# Side-chain swaps in a nanobody against a DUF1330 domain-containing protein

The target is a DUF1330 domain-containing protein: MCYNSEQCSSPSADQFPGKEETDMSAYLITDVEITDESLYAQFREQVTPVIESHGGRFVARGGEIEVNEGAWAPKRIAIMEFDSMERIRSFLASPEFKALNDIRTRSSNINIVLVDGV

The starting nanobody, numbered sequentially rather than by an antibody scheme: EVQLVESGGGLVQPGRSLTLSCAASGFTVRNYLMGWYRQAPGKQRELVAAIIRNGTYYADSVKGRFTISRDNAKNSIYLQMNSLRPEDTALYYCALKDLRGITYDPNEADYWGQGTQVTVSS

Folding the sequences together gives this model.
Amino acid sequence: MCYNSEQCSSPSADQFPGKEETDMSAYLITDVEITDESLYAQFREQVTPVIESHGGRFVARGGEIEVNEGAWAPKRIAIMEFDSMERIRSFLASPEFKALNDIRTRSSNINIVLVDGV
Amino acid sequence: EVQLVESGGGLVQPGRSLTLSCAASGFTVRNYLMGWYRQAPGKQRELVAAIIRNGTYYADSVKGRFTISRDNAKNSIYLQMNSLRPEDTALYYCALKDLRGITYDPNEADYWGQGTQVTVSS
Repeated sequence: MCYNSEQCSSPSADQFPGKEETDMSAYLITDVEITDESLYAQFREQVTPVIESHGGRFVARGGEIEVNEGAWAPKRIAIMEFDSMERIRSFLASPEFKALNDIRTRSSNINIVLVDGV
Repeated sequence: EVQLVESGGGLVQPGRSLTLSCAASGFTVRNYLMGWYRQAPGKQRELVAAIIRNGTYYADSVKGRFTISRDNAKNSIYLQMNSLRPEDTALYYCALKDLRGITYDPNEADYWGQGTQVTVSS
């Protein structure tokens, strides 16, 4: 119960201190070689809402690639931003993602890395 | 409103089989995960098997013994449980997760049935 009006600030909702700090994004990056286009399209359709339900946001998804230097010859790059590495790990461990493992592996060869952002 | 109705539970001897059914209604399915969870007394509820449009998942403890299937026309799923063991004794819940929503816990579901008891005992 509030005392007088003095010490009683309702939810001081106005200014939140910038304690956002360690609010670093994290990135799930894939390089995909599609081996069955029709099957991969089905995987992509189904995994998209799963990524989004875990808070994933596409930064890049299969856009044109220009290799500027080096031996890495990526086929198809996707970059997805999440609020944290923990959210990425939760997505990868989720039953809805694991249920798509078979269709994913039958339709593509994929390299996946997780990287903390700044 | 989404409703989930389970049936098929019962008392069975070890080594026997049982089929659970779950009918879901009141939703338009496109991005739903449907599944079976179980909860033994004093334990946390755990995902046993799940099905999405083109994929299935099984917990390691039931792989090879349990089979989930789906009848999309009836929005129903089934769990065929073979080679039942006493440790499979639990209250089994049908659950549905709407993948259009935000997920914070991979074992979380949006809708739950009331559960059907499976008891495996000599």

Every structure and binding outcome here comes from computation, not experiment.

## Thr56Ile

Swapping Thr56 in CDR2 for isoleucine is predicted to impair binding. Neither the starting design nor this variant settles convincingly on the target, so there are no trustworthy contacts to explain the difference. The starting design remains our reference.

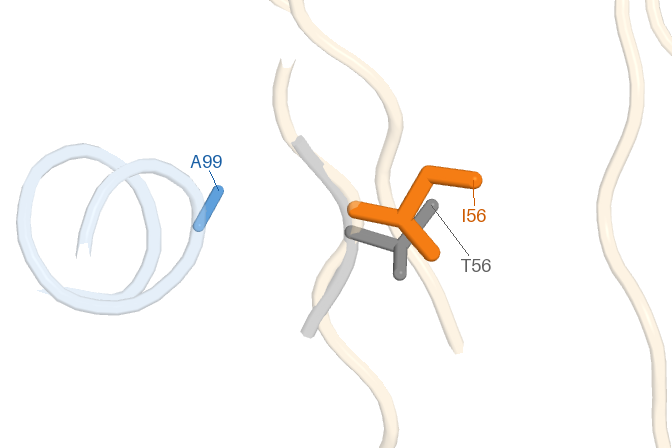
Thr56Ile near target Ala99, with the old side chain in gray, the new one in orange and the target in blue. The close-ups each come from a single predicted structure, whose polar contacts are dashed; the text counts only contacts that most of the models share.

## Arg30His + Gly55Phe

Arg30His in CDR1 together with Gly55Phe in CDR2 gives a predicted loss. The placement is uncertain both before and after, and the effect cannot be assigned to either swap.

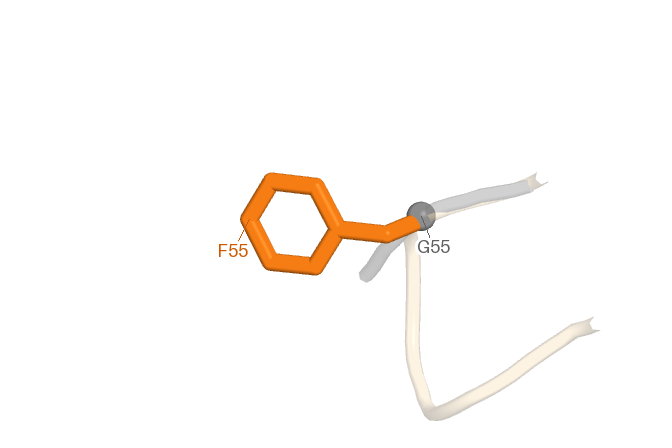
Gly55Phe, with the old binder overlaid on the new pose and no target residue near enough to draw.

## Leu99Ala

Trimming Leu99 in CDR3 to alanine also brings a predicted loss. The swap removes most of a hydrophobic side chain, but without a reliable pose for either design we cannot say what that side chain touches.

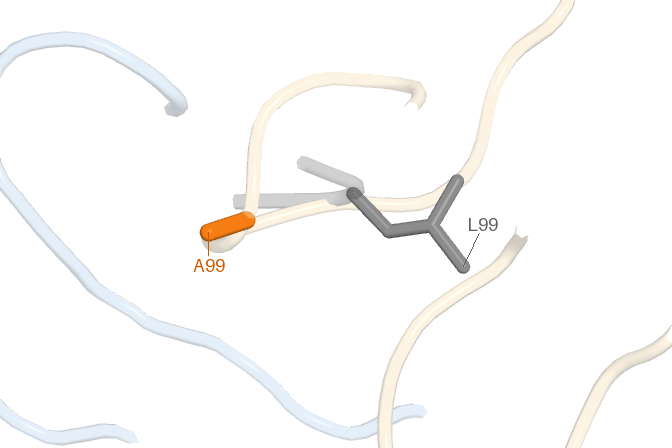
Leu99Ala, with the old binder superposed on the new pose and no target residue in range.

## Asn54Tyr

With Asn54Tyr in CDR2 we get a predicted gain. Where the asparagine design has no dependable placement, this one docks in a defined way: Tyr54 lies against target Gln42, Gln46 and Ile103 and hydrogen-bonds to target Glu45. Tyrosine plausibly suits this mixed helical surface because its ring can cover nonpolar atoms while its hydroxyl serves a polar partner. This variant becomes the reference.

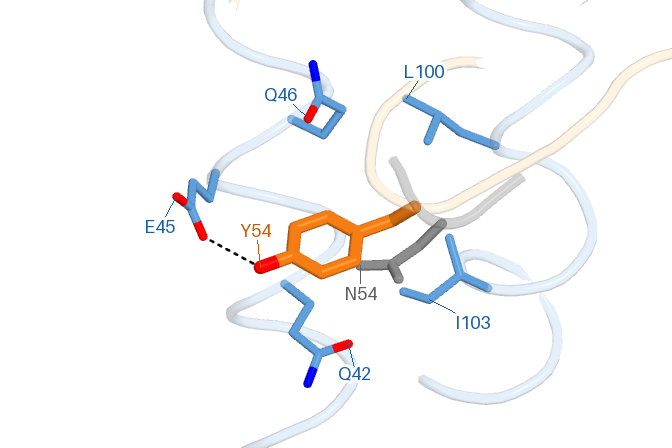
Asn54Tyr among target Gln42, Glu45, Gln46, Leu100 and Ile103.

## Ile52Gly

Ile52Gly in CDR2 produces a large predicted loss. In the reference, Ile52 nestles against target Gln46 and Leu100; with glycine, the nanobody can no longer be placed with confidence. Removing the side chain probably leaves a gap in the packing and may loosen the loop that presents Tyr54.

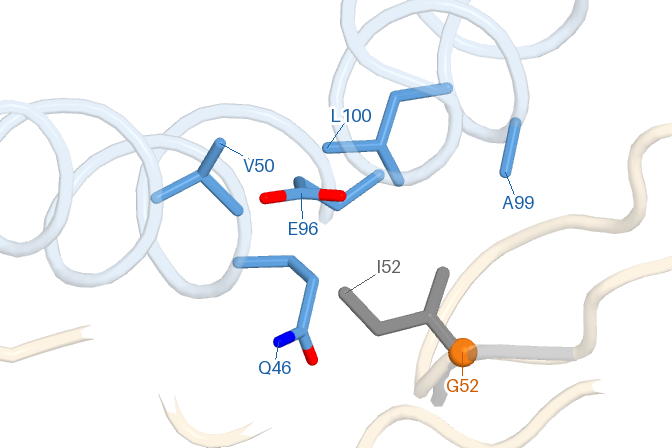
Ile52Gly overlaid on the earlier pose, with target Gln46, Val50, Glu96, Ala99 and Leu100.

## Gly101Lys

Putting lysine in place of Gly101 in CDR3 is predicted to improve binding. Both residues only graze target Ser53, so the contacts do not explain the gain. Lys101 is carried forward with Tyr54 in the new reference.

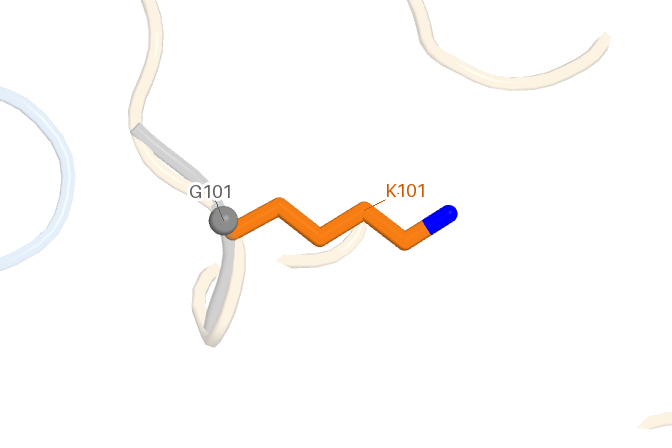
Gly101Lys, with no target residue close enough to be shown.

## Thr103Asp

The CDR3 swap Thr103Asp comes out as a predicted loss. Thr103 makes a main-chain hydrogen bond to the backbone of target Ser53, rests on target His54 and has a backbone-mediated hydrogen bond to target Arg87. Asp103 keeps no consistent contact. A carboxylate is costly to remove from water, and it may pull this stretch of loop away, taking the backbone bonds with it.

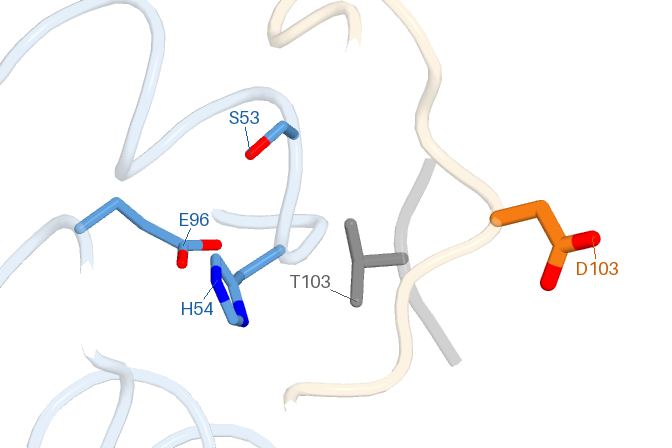
Thr103Asp beside target Ser53, His54 and Glu96.

## Tyr54Thr + Leu99Val

Combining Tyr54Thr with Leu99Val is predicted to impair binding severely. Thr54 hydrogen-bonds to target Gln46, partly through backbone, but gives up the tyrosine's broad packing and its bond to target Glu45. Val99 trades leucine's glancing contacts for a backbone hydrogen bond to target Ser53 and packing against target Glu96.

Other residues shift too: binder Ile52 leaves target Gln46 and picks up target Ala99, binder Arg53 moves against that Gln46, and binder Asn31 loses target Pro49. The missing ring is a likely cause of the loss, though this variant cannot separate the two swaps.

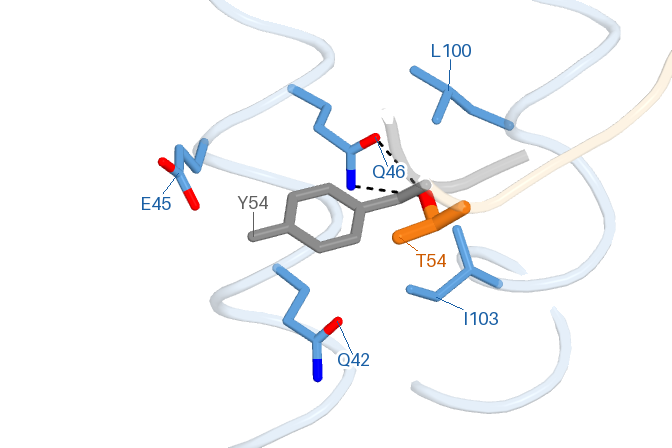
Tyr54Thr with target Gln42, Glu45, Gln46, Leu100 and Ile103.

## Ile102Pro

Ile102Pro in CDR3 leaves predicted binding essentially unchanged. Ile102 sits against target Ser53, which proline only brushes, while binder Tyr104 gains packing against target Arg87 and binder Pro106 against target Ser94. These changes may simply cancel, and the reference keeps isoleucine.

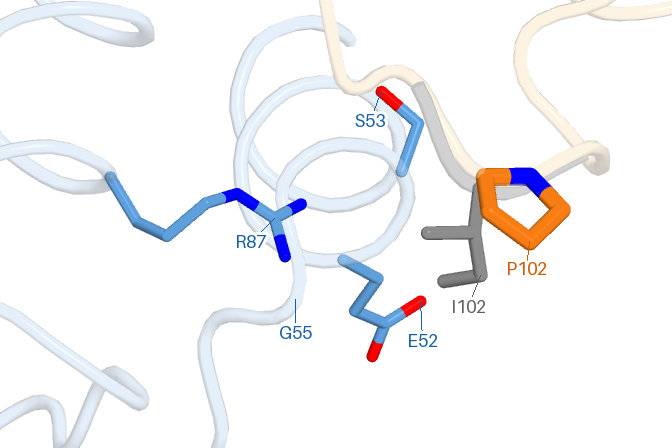
Ile102Pro alongside target Glu52, Ser53, Gly55 and Arg87.

## Gly55Ile

A large predicted loss follows from Gly55Ile. Gly55, next to Tyr54 in CDR2, makes only faint contact with target Ala99, yet with isoleucine the pose becomes unreliable. There may be no room for a branched side chain, or the loop may need backbone angles that glycine adopts most easily.

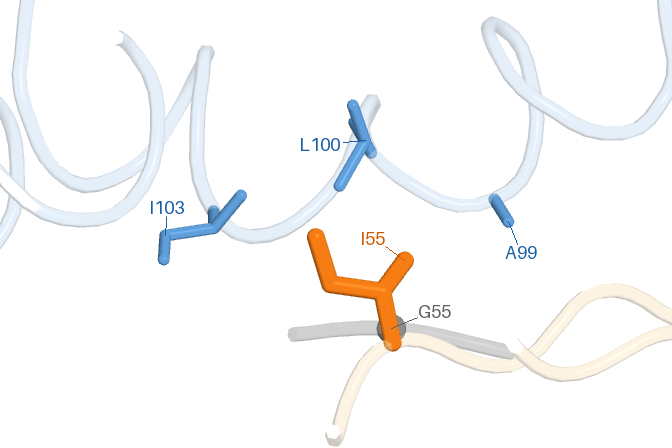
Gly55Ile superposed on the earlier pose, near target Ala99, Leu100 and Ile103.

## Gly55Asn

Gly55Asn is likewise predicted to impair binding sharply. The light touch on target Ala99 again gives way to an uncertain placement. Asparagine is polar and often stands in for glycine in turns, so its failure suggests that the trouble goes beyond hydrophobicity or branching, and that space here is tight.

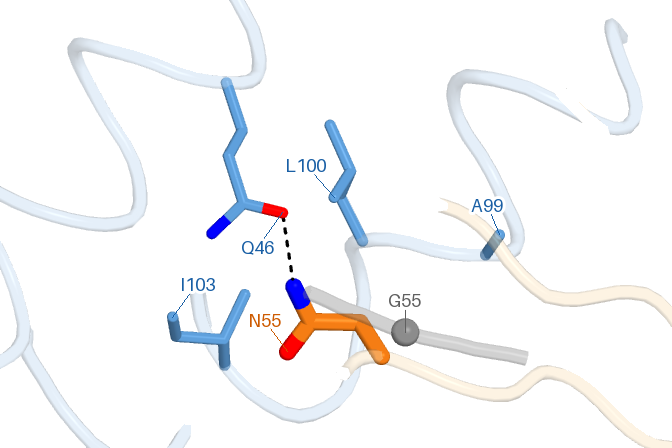
Gly55Asn with target Gln46, Ala99, Leu100 and Ile103.

## Arg53Lys

Exchanging Arg53 in CDR2 for lysine makes no real difference to predicted binding. Lysine preserves the salt bridge to target Glu45 and adds packing against target Gln46, while binder Tyr54 also comes to rest on that glutamate. The positive charge seems to matter more than the group carrying it. Arg53 stays in the reference.

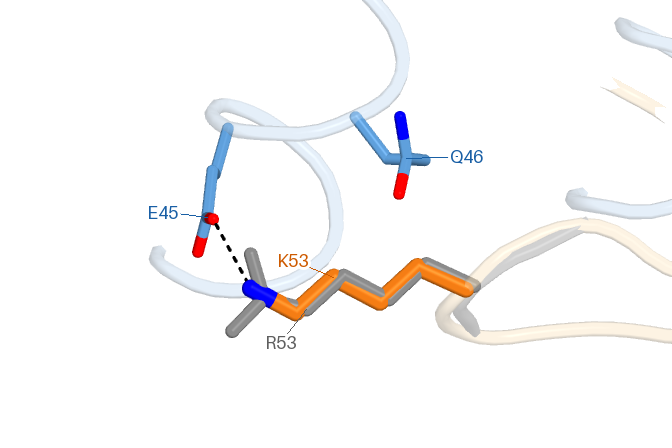
Arg53Lys facing target Glu45 and Gln46.

## Gly55Ser + Leu99Tyr

The pair Gly55Ser + Leu99Tyr carries a large predicted loss. In the reference, Gly55 skims target Ala99, and Leu99 lies loosely among target Gln46, Pro49, Val50, Ser53 and Glu96. The variant has no well-defined docking. Tyrosine might crowd its site, but the single swaps at binder position 55 suggest that serine alone could be enough to do this.

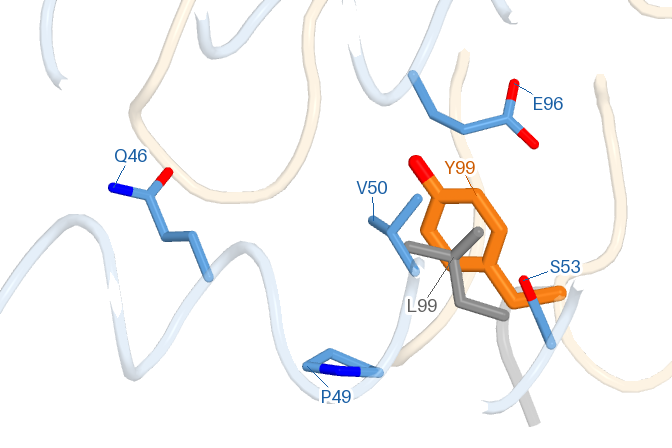
Leu99Tyr amid target Gln46, Pro49, Val50, Ser53 and Glu96.

## Thr56Asn

Predicted binding holds steady with Thr56Asn. Threonine and asparagine both make the same main-chain hydrogen bond to the backbone of target Ala99, which probably explains why one small polar side chain can replace the other. The reference retains Thr56.

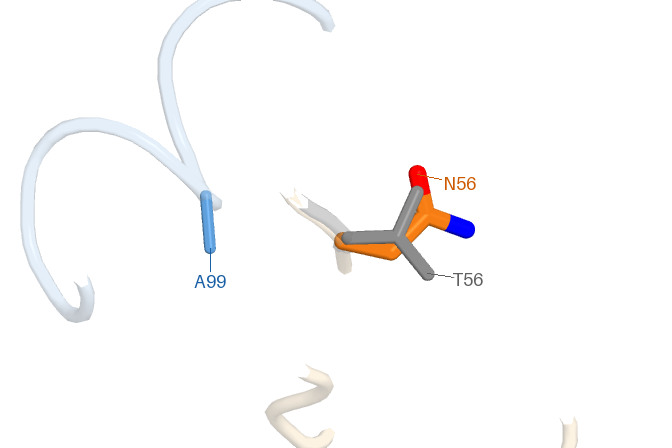
Thr56Asn next to target Ala99.

## Ile52Leu

Ile52Leu is predicted to be about neutral. Leucine keeps the contact with target Leu100 and exchanges target Gln46 for Glu96, so a similarly sized aliphatic side chain appears to fill this space adequately.

Elsewhere, binder Arg30 gains a salt bridge to target Glu45, binder Arg53 a backbone hydrogen bond to target Gln46, and binder Leu99 packing against target Ser53. Against that, binder Thr103 loses its hold on target His54 and Arg87. The swap is not carried forward.

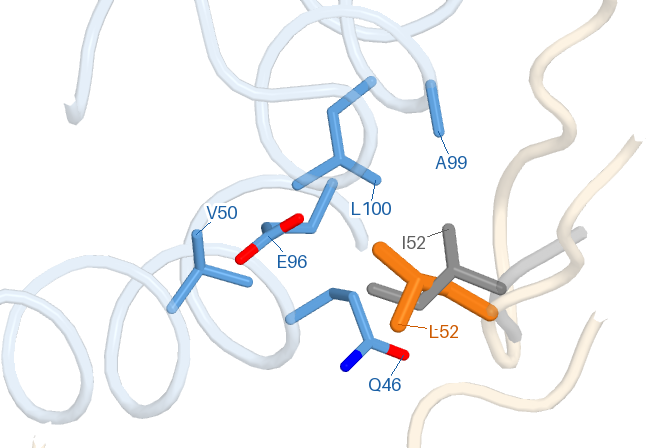
Ile52Leu surrounded by target Gln46, Val50, Glu96, Ala99 and Leu100.

## Ile52Pro

For Ile52Pro, the predicted loss is large. Isoleucine's packing against target Gln46 and Leu100 is replaced by a placement too doubtful to interpret. Proline is nonpolar, but it reaches less far, restricts the backbone and lacks an amide hydrogen, any of which could disturb CDR2.

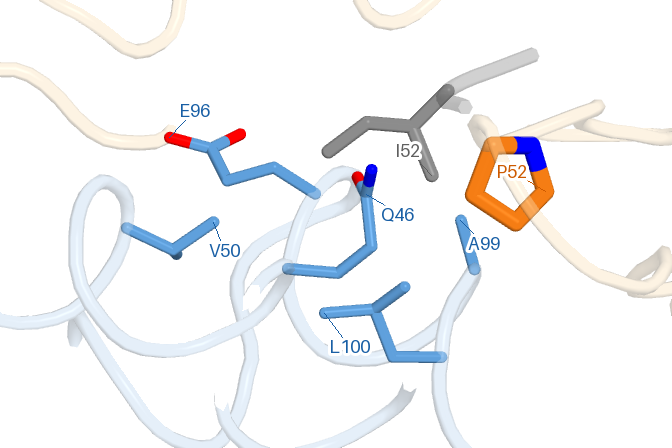
Ile52Pro with target Gln46, Val50, Glu96, Ala99 and Leu100.

## Leu33Phe + Lys101Asn

Leu33Phe in CDR1 with Lys101Asn in CDR3 yields a predicted gain. Phe33 covers target Pro95 and Glu96, as leucine does, and Asn101 is as marginal to target Ser53 as lysine. The new packing appears elsewhere, with binder Arg53 against target Gln46 and binder Leu99 against target Pro49 and Ser53.

Aromatic rings stack well on proline, so Phe33 may seat the nanobody more snugly, but neither swap is tested alone. Both enter the reference.

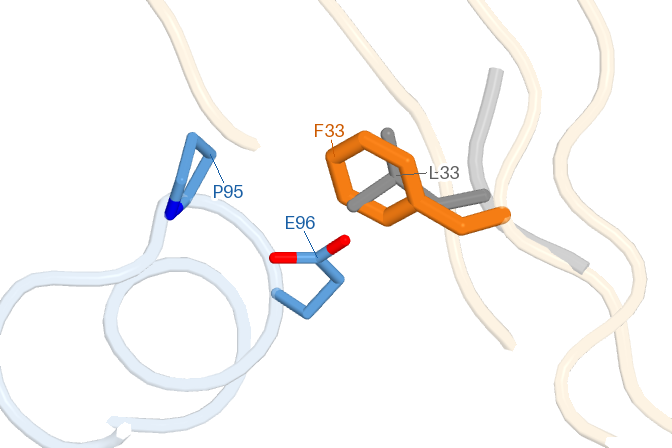
Leu33Phe against target Pro95 and Glu96.

## Arg30Asn + Gly55Arg

Together, Arg30Asn and Gly55Arg are predicted to impair binding greatly. In the reference, Arg30 forms a salt bridge with target Glu45 and Gly55 lightly touches target Ala99 and Leu100; the variant finds no convincing pose. Losing the bridge may contribute, and a long side chain at binder position 55 fits the earlier losses there, but the effects cannot be separated.

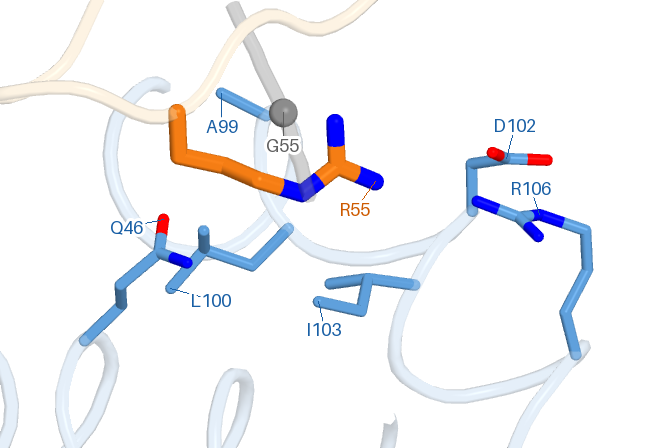
Gly55Arg near target Gln46, Ala99, Leu100, Asp102, Ile103 and Arg106.

## The resulting design

The best design overall is the Leu33Phe + Lys101Asn variant. It differs from the start by Leu33Phe + Asn54Tyr + Gly101Asn, with a large predicted gain and a confidently modelled interface.

Its sequence: EVQLVESGGGLVQPGRSLTLSCAASGFTVRNYFMGWYRQAPGKQRELVAAIIRYGTYYADSVKGRFTISRDNAKNSIYLQMNSLRPEDTALYYCALKDLRNITYDPNEADYWGQGTQVTVSS

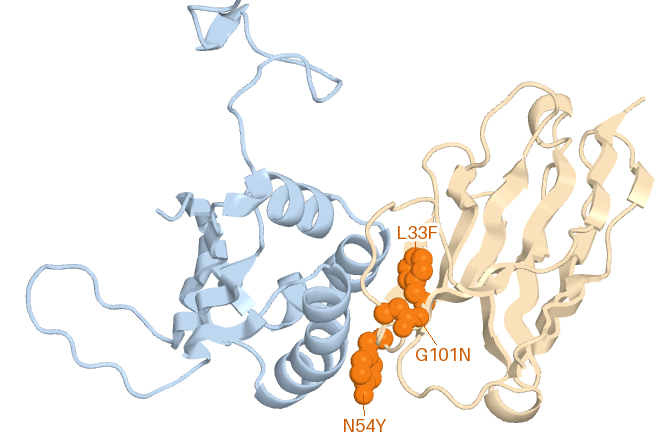
The whole final complex, with the target in pale blue, the binder in pale orange and the side chains that differ from the start as orange spheres.

## What this target wants from a binder

The predictions favor a closely fitted CDR2 on this mostly helical surface. At binder position 54 they favor tyrosine, spanning target Gln42, Gln46 and Ile103 and hydrogen-bonding to target Glu45. Position 52 calls for a sizeable aliphatic residue, isoleucine or leucine, against target Leu100, and position 55 for glycine. Binder Arg30 and Arg53 meet target Glu45 with positive charge, and lysine serves about as well at 53. Position 56 bonds through its backbone and accepts threonine or asparagine.

Around target Pro95, the favored design supplies nonpolar and aromatic surface from Phe33, framework Leu47 and Tyr57, while binder Lys97 pairs with target Glu96. Of these positions only 33 is varied, and only in a double swap. Further along CDR3, Leu99 and Ile102 pack around target Ser53, Thr103 bonds to that serine's backbone, and Tyr104 lies against target Arg87. Proline is tolerated at binder position 102, and position 101 makes little direct contact.

The predictions argue against glycine or proline at binder position 52, aspartate at 103 and, most consistently, replacing Gly55. Tyr54 and Leu99 are also best kept, although the evidence for Leu99 rests on double swaps and a variant with an uncertain pose.